# An antibody Fv against a bacterial transcriptional regulator

The target was a transcriptional regulator from Pseudomonadota. The binding site spanned two helices, an adjoining loop and a small part of a strand.

Target sequence: MMEVKAVIRPSKLPALRTALMETPGFPGMTVAKVEGCSAPSKTSKANIKDELTDYSAKVRVEIICNDEVAEVLMDRIVTVCQTGQVGDGVVWCTPVPKAFFIAKSTA

Starting Fv: VH: EVQLVQSGAEVKKPGESLKISCKGSGYNDIFYKIGWVRQMPGKGLEWMGMILPLDSDAYYSEKFKVQVTISADKSISTAYLQWSSLKASDTAMYYCARLGLFTRGALKYWGQGTLVTVSS VL: DIVMTQTPLSLSVTPGQPASISCRSSQSLVDGFGNIGLHWYLQKPGQSPQLLIYEASKRASGVPDRFSGSGSGTDFTLKISRVEAEDVGVYYCMQWFEGPYTFGQGTKVEIK

Structure prediction before any mutation:
């Protein structure tokens, strides 16, 4: 089992939801509204005001899935959510030793 | 198997409009970005921009942002590059390309190219 | 924009001899996690470009192992251990680190 996590632009969530719902093995996701602060880009002339003023609104996505699906989900998140601009976010995964659906029968 | 098939060569005059196409042949290819690359005669490759067909979100190189429009029709897996008014300097080979799976930005699949000739 | 500079711009190689192409970026192409946004393409005469190396050092499927890529930061190298007649063409590096994405000028490889 793997947990795939991402922090993405709020504007990309609708496209991501559509893409993931059409991905075989996608078990569902949870989303949270969060704020993010990126490290300064070396290619941008840093506007001191931009770097010092605010966190930006982001969405955190969490997906607990089978190992064989995790790579496909991460690839889909990158391809759908990437705009090429600073602040596109990040995707990562971690091992999950055990996971259960709360509503599942043990029969 | 992913294949990109582009529309045929075009001979145009300055001031004419043009729309060239890139049709993908693959399942679920609307989830992958299609990029456009220009190659002027005897010159190197220039990335023009890209589009995600799923939501038609397009991103342009600043050089091309006002010169061309990139669009897509996801129902037929086709991306487009279009000019409202061609210039002689638009004479070039135009390639479409698609990202490879798990490559984080590598253009793995390339169309055959569309030669656009604009002459007065 | 990130400027990509290739050297040499032209290379004439005796068949069976090695070739080396350098690509330098105006800034580091390594992100904070160590991923490298640098790819290499070959355009053979009269053909579309083809992916050779992605993420600086990974060979694309079907690419012979005589092609290798190396480098990090701002300096990258493509090597061909033994140049064959089919390797003739123009080699491009491309950054996919930060938009707008950019190619190097190209290096034309010829057999002498």
């Amino acid at each position: 089992m793997m947990e795939v996590k991402a922090v993405i632009r709020p504007s990309k969530l609708p496209a991501l939801r559509t893409a993931l719902m059409e991905t075989p093995g996608f078990p569902g996701m949870t989303v949270a509204k969060v704020e993010g602060c990126s490290a300064p880009s070396k290619t941008s002339k840093a506007n001191i005001k931009d770097e010092l003023t605010d966190y930006s609104a982001k969405v955190r996505v969490e997906i607990i899935c089978n190992d064989e699906v995790a790579e496909v989900l991460m690839d889909r998140i990158v391809t759908v959510c990437q705009t090429g601009q600073v602040g596109d976010g990040v995707v990562w995964c971690t091992p999950v030793p055990k996971a259960f659906f709360i509503a599942k029968s043990t029969a | 198997e992913v294949q990109l098939v582009q529309s045929g060569a075009e001979v145009k005059k300055p001031g004419e409009s043009l729309k060239i196409s890139c049709k993908g042949s693959g399942y679920n290819d609307i989830f992958y970005k299609i990029g456009w690359v220009r190659q002027m005669p005897g010159k190197g490759l220039e990335w023009m921009g890209m589009i995600l067909p799923l939501d038609s979100d397009a991103y342009y190189s600043e050089k091309f942002k006002v010169q061309v429009t990139i669009s897509a029709d996801k129902s037929i897996s086709t991306a487009y590059l279009q000019w409202s008014s061609l210039k002689a300097s638009d004479t070039a080979m135009y390639y479409c390309a698609r990202l490879g799976l798990f490559t984080r930005g590598a253009l793995k699949y390339w169309g055959q190219g569309t030669l656009v000739t604009v002459s007065s | 924009d990130i400027v990509m500079t290739q050297t040499p711009l032209s290379l004439s190689v005796t068949p069976g001899q090695p070739a080396s192409i350098s690509c330098r970026s105006s800034q580091s192409l390594v992100d904070g996690f160590g991923n490298i946004g640098l790819h290499w393409y070959l355009q053979k005469p009269g053909q579309s470009p083809q992916l050779l190396i992605y993420e600086a050092s990974k060979r694309a499927s079907g690419v012979p192992d005589r092609f290798s890529g190396s480098g990090s930061g701002t300096d990258f190298t493509l090597k061909i251990s033994r140049v064959e007649a089919e390797d003739v063409g123009v080699y491009y590096c491309m950054q996919w680190f930060e938009g707008p994405y950019t190619f190097g000028q190209g290096t034309k490889v010829e057999i002498k």

All structures and effects on binding described here were computed, not measured in a laboratory. Numbering is sequential along each chain; antibody residues are marked heavy or light, and the rest are the target's.

At the start, heavy CDR-H2 faced target K12, A15, T18 and V80, while CDR-H1 reached from A19 and E22 across to R76, T79 and Q82. CDR-H3 lay against E71, V72 and D75, and the light chain met T43, Q82, G84 and V90.

## Trial 1: heavy D55E

For heavy D55E, binding was expected to be far weaker than the starting design's. The aspartate had formed a salt bridge with target K12 and rested against A15, whereas the variant could not be placed reliably. Glutamate kept the charge, so its extra length was the likely problem.

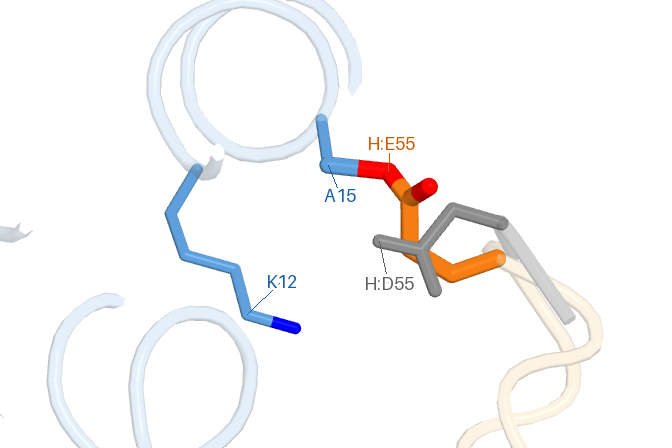
Heavy D55E beside target K12 and A15, with the old side chain gray, the new one orange and target residues blue. Only one of the repeated predictions is pictured each time, with dashes for its possible hydrogen bonds; the text follows the consensus of the predictions, so the two can differ.

## Trial 2: heavy L101E

With heavy L101E, the Fv was predicted to outbind the start, and this became the working design. Both side chains only grazed target D75, and a second acid there did not obviously explain the gain. Heavy Y32 acquired a hydrogen bond to D75, suggesting an indirect effect.

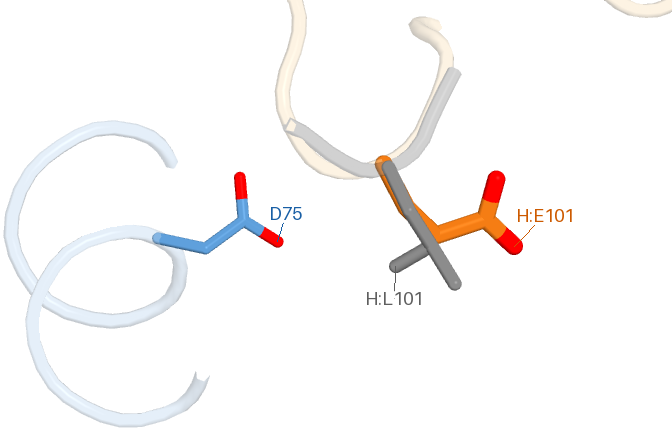
Heavy L101E beside target D75.

## Trial 3: light F33L

Predicted affinity for light F33L stayed about the same, and the edit was not kept. The ring had packed against target V90, which leucine hardly reached, so that contact probably contributed little.

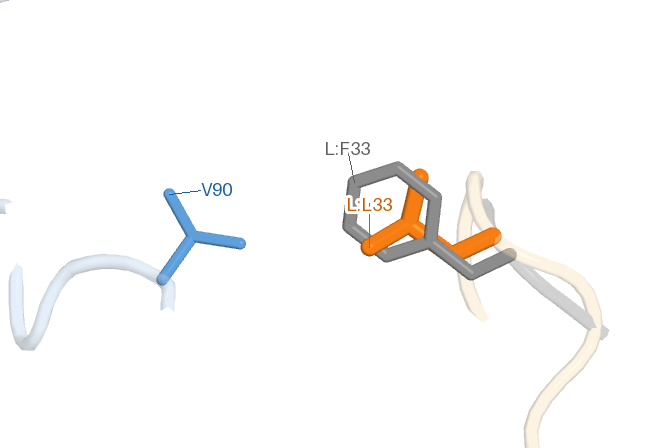
Light F33L beside target V90.

## Trial 4: heavy N28W

For heavy N28W, expected binding was on par with the working design's, which was retained. A hydrogen bond to target R76 gave way to packing against E22, while heavy F31 lost its R76 contact and its backbone hydrogen bond to T79. Gains and losses may have cancelled.

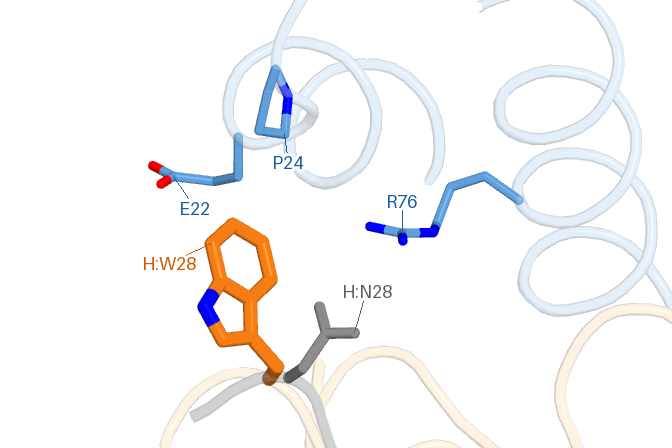
Heavy N28W with target E22, P24 and R76.

## Trial 5: light I36T

With light I36T, the Fv was predicted to track the working design closely, and the edit was left out. Neither side chain made a lasting contact with the target, consistent with this indifference to polarity.

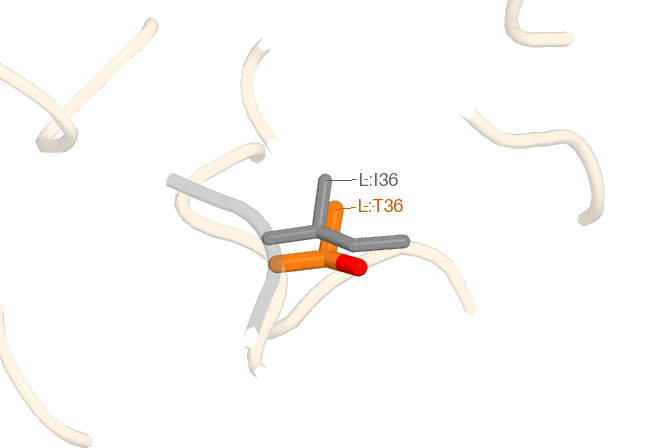
Close-up of light I36T.

## Trial 6: heavy Y27F, Y32W, D55F and D57N

Predicted affinity fell sharply with heavy Y27F, Y32W, D55F and D57N, and no dependable binding pose emerged. The set removed the tyrosines that hydrogen-bonded to target E22, D75 and R76, along with both acids paired with K12. Losing those salt bridges was a plausible cause, though no single edit could be blamed.

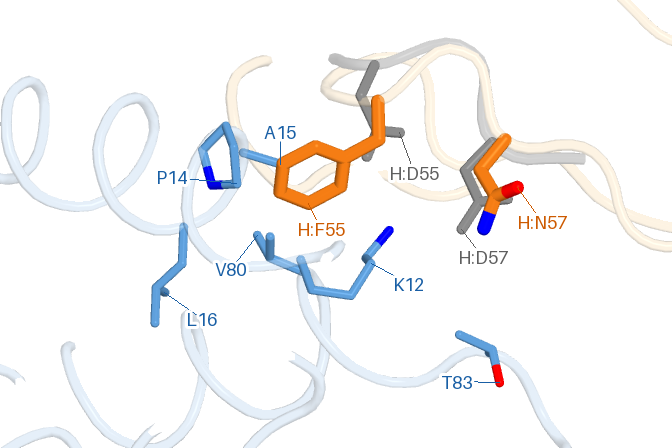
Heavy D55F and D57N, laid onto the earlier design's pose, near target K12, A15, V80 and T83.

## Trial 7: heavy F102V

For heavy F102V, binding was expected to be weaker than the working design's. Valine kept the packing and backbone hydrogen bond at target D75 but no longer covered E71 and V72, probably because it was too short to lie along the helix. Heavy F31 and Y32 also lost hydrogen bonds to T79 and D75, respectively.

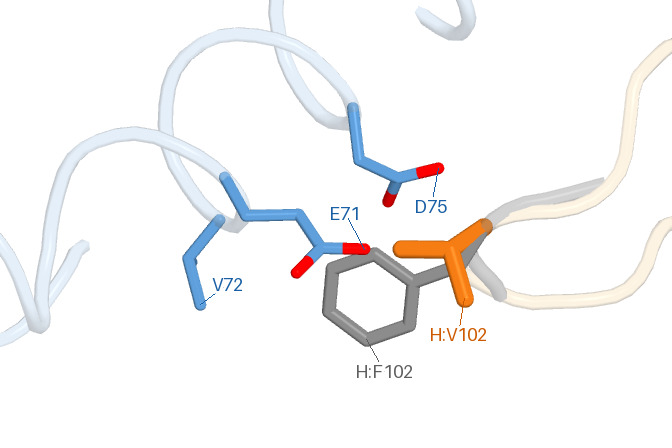
Heavy F102V with target E71, V72 and D75.

## Trial 8: heavy Y27L, L52F and D55L, light Y101H

With heavy Y27L, L52F and D55L plus light Y101H, the Fv was predicted to fall far short of the working design, and its placement was uncertain. The edits removed a hydrogen-bond partner of target E22 and a salt-bridge partner of K12, added bulk beside V80 and altered a ring near Q82 and G84. Their effects could not be separated, although heavy D55 was again involved.

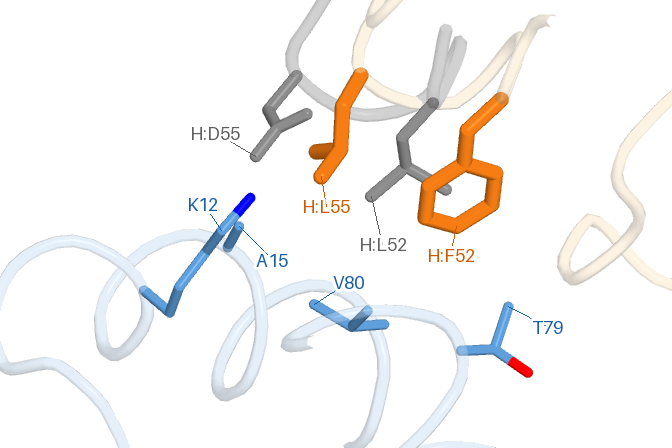
Heavy L52F and D55L with target K12, A15, T79 and V80.

## Trial 9: heavy L52I

Predicted affinity for heavy L52I went down. Both isomers packed against target V80, but heavy F31 and Y32 lost their respective hydrogen bonds to T79 and D75, and heavy Y59 moved from Q85 to K12 and T83. Branching closer to the backbone may have changed how the loops sat.

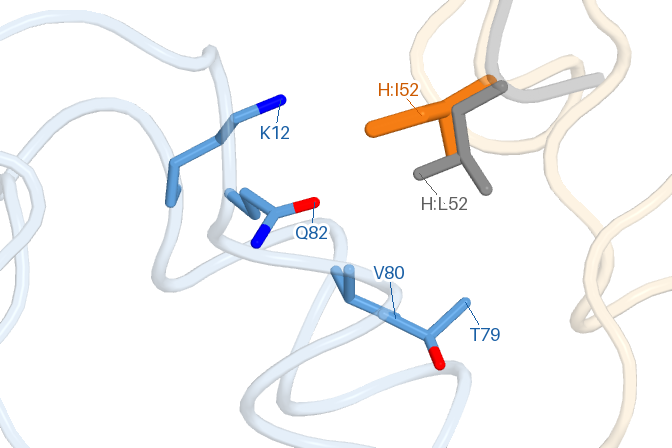
Heavy L52I with target K12, T79, V80 and Q82.

## Trial 10: heavy Y32Q

For heavy Y32Q, expected binding was weaker than the working design's. Tyrosine had hydrogen-bonded to target D75 and R76 and leaned on T79; glutamine merely brushed D75 and T79, and heavy F31 lost its backbone bond to T79. A flexible amide apparently could not replace the broad ring.

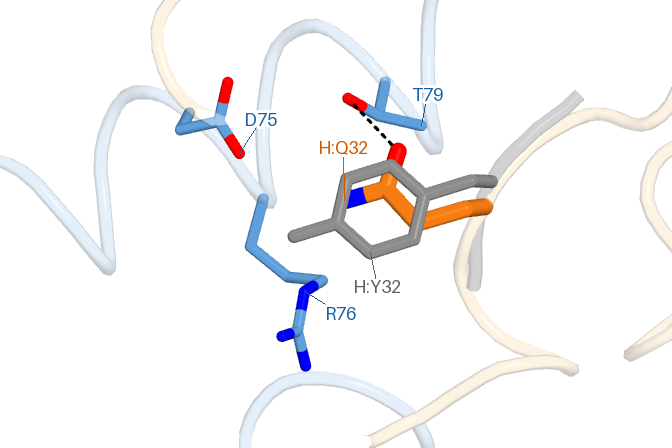
Heavy Y32Q with target D75, R76 and T79.

## Trial 11: heavy N28S, Y32H, K33P and P53L

With heavy N28S, Y32H, K33P and P53L, the Fv was predicted to outbind the working design, and all four were carried forward. Proline packed against target T79 and Q82, whose backbone the lysine had hydrogen-bonded, and heavy Y59 gained a contact with T83. Serine gave up the bond to R76, histidine kept only the T79 packing, and heavy position 53 had no stable contact before or after. Closer packing may have outweighed the lost hydrogen bonds, but no edit could be credited alone.

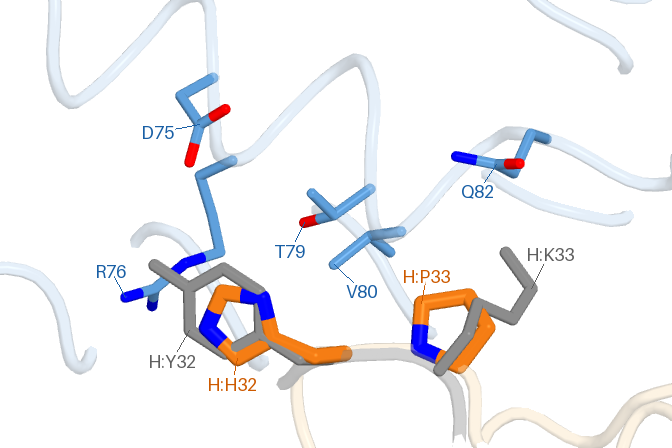
Heavy K33P and Y32H with target D75, R76, T79, V80 and Q82.

## Trial 12: heavy L52M, L54V, D57G and F102N

Predicted affinity dropped steeply with heavy L52M, L54V, D57G and F102N. Methionine still met target V80, but valine lost A15, glycine gave up a salt bridge to K12, and asparagine lost V72. The losses of nonpolar surface and charge pairing may have added up.

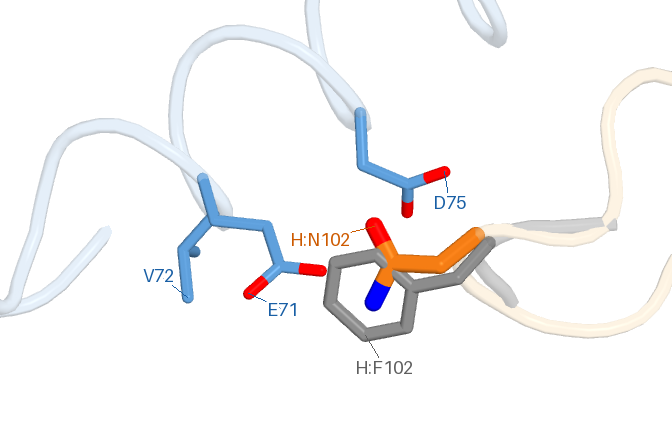
Heavy F102N with target E71, V72 and D75.

## Trial 13: heavy L54Y

For heavy L54Y, binding was expected to be weaker than the working design's. Tyrosine kept the packing against target A15 and T18 and added a hydrogen bond to T18. However, heavy L52 came off V80, and heavy F31 touched T18 while losing R76 and its backbone bond to T79. The larger ring seemed to displace its neighbours.

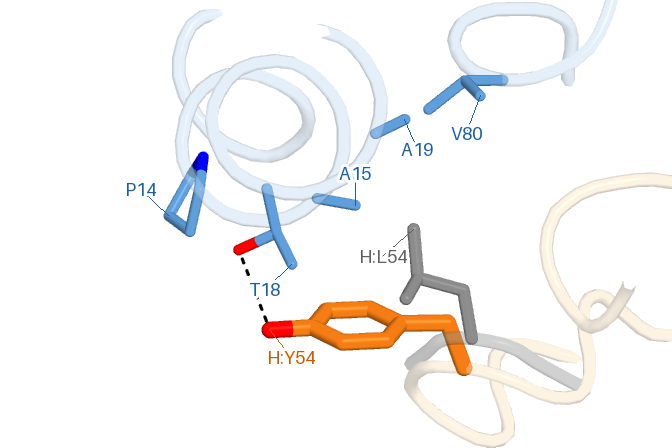
Heavy L54Y with target A15, T18, A19 and V80.

## Trial 14: heavy L99Q

With heavy L99Q, modelled binding stayed close to the working design's, and the edit was not kept. A glancing contact with target Q82 became a hydrogen bond, which perhaps only repaid the cost of taking the amide out of water.

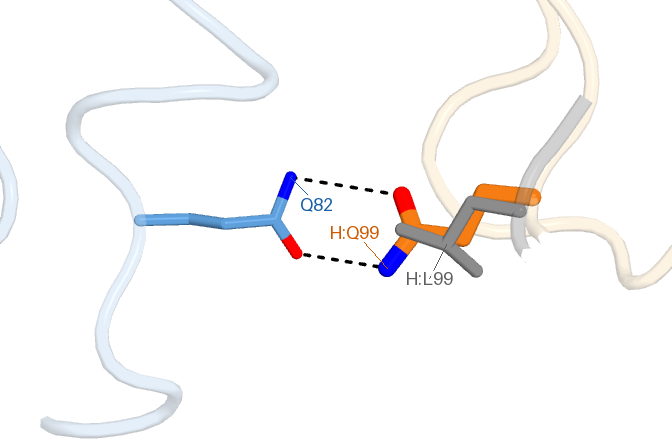
Heavy L99Q beside target Q82.

## Trial 15: heavy H32Y

Predicted affinity for heavy H32Y went up, and the restored tyrosine joined the working design. Both rings packed against target T79, so the contacts did not explain the difference, though the larger ring may have fitted more snugly. This suggested that trial 11 had gained despite its histidine.

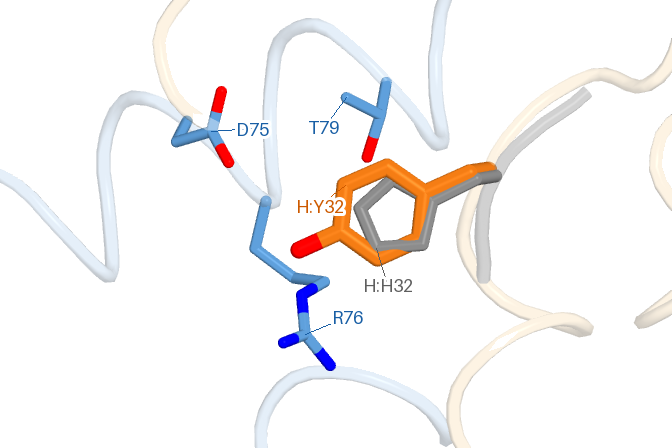
Heavy H32Y with target D75, R76 and T79.

## Trial 16: heavy P33H, L54S and E101P, light E98F

For heavy P33H, L54S and E101P with light E98F, expected binding was far weaker than the working design's. Histidine replaced the packing on target T79 and Q82 with hydrogen bonds to their backbone, serine lost A15 and T18, and heavy Y27 let go of E22. The new proline still grazed D75, and phenylalanine met V86 as glutamate had. Lost packing was a plausible cause, but the edits were not tested singly.

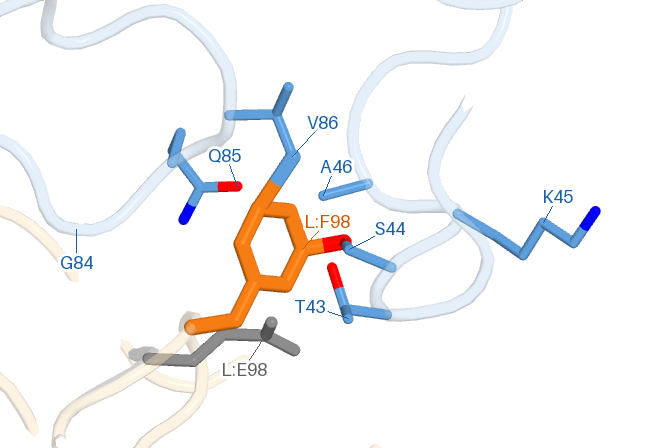
Light E98F with target T43, G84, Q85 and V86.

## The resulting design and what the target wants

The best design came from trial 15. It differed from the start by heavy N28S, K33P, P53L and L101E and was predicted to bind far better, with moderate confidence in the modelled interface.

Final Fv: VH: EVQLVQSGAEVKKPGESLKISCKGSGYSDIFYPIGWVRQMPGKGLEWMGMILLLDSDAYYSEKFKVQVTISADKSISTAYLQWSSLKASDTAMYYCARLGEFTRGALKYWGQGTLVTVSS VL: DIVMTQTPLSLSVTPGQPASISCRSSQSLVDGFGNIGLHWYLQKPGQSPQLLIYEASKRASGVPDRFSGSGSGTDFTLKISRVEAEDVGVYYCMQWFEGPYTFGQGTKVEIK

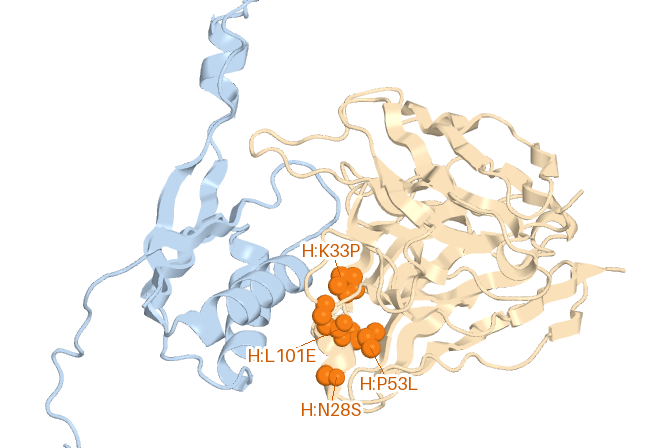
The final complex, with the target pale blue, the binder pale orange and side chains that differ from the start as orange spheres.

The predictions favored aspartates at heavy 55 and 57 paired with target K12, with firmer evidence for heavy 55, where even glutamate fared badly. Along the helices, they favored leucine at heavy 52 against V80, leucine at heavy 54 against A15 and T18, tyrosine at heavy 32 on T79, and phenylalanine at heavy 102 across E71, V72 and D75. Glutamate was preferred to leucine at heavy 101, while proline at heavy 33 was supported only as part of a group.

Heavy F31 bridged the helices, and heavy Y59 with light W96 and G99 held the target loop from Q82 to Q85, though none was edited. The predictions argued against removing the acids near K12, shrinking the rings at heavy 32 and 102, or reshaping the two contacting CDR-H2 leucines, even in exchange for an extra hydrogen bond.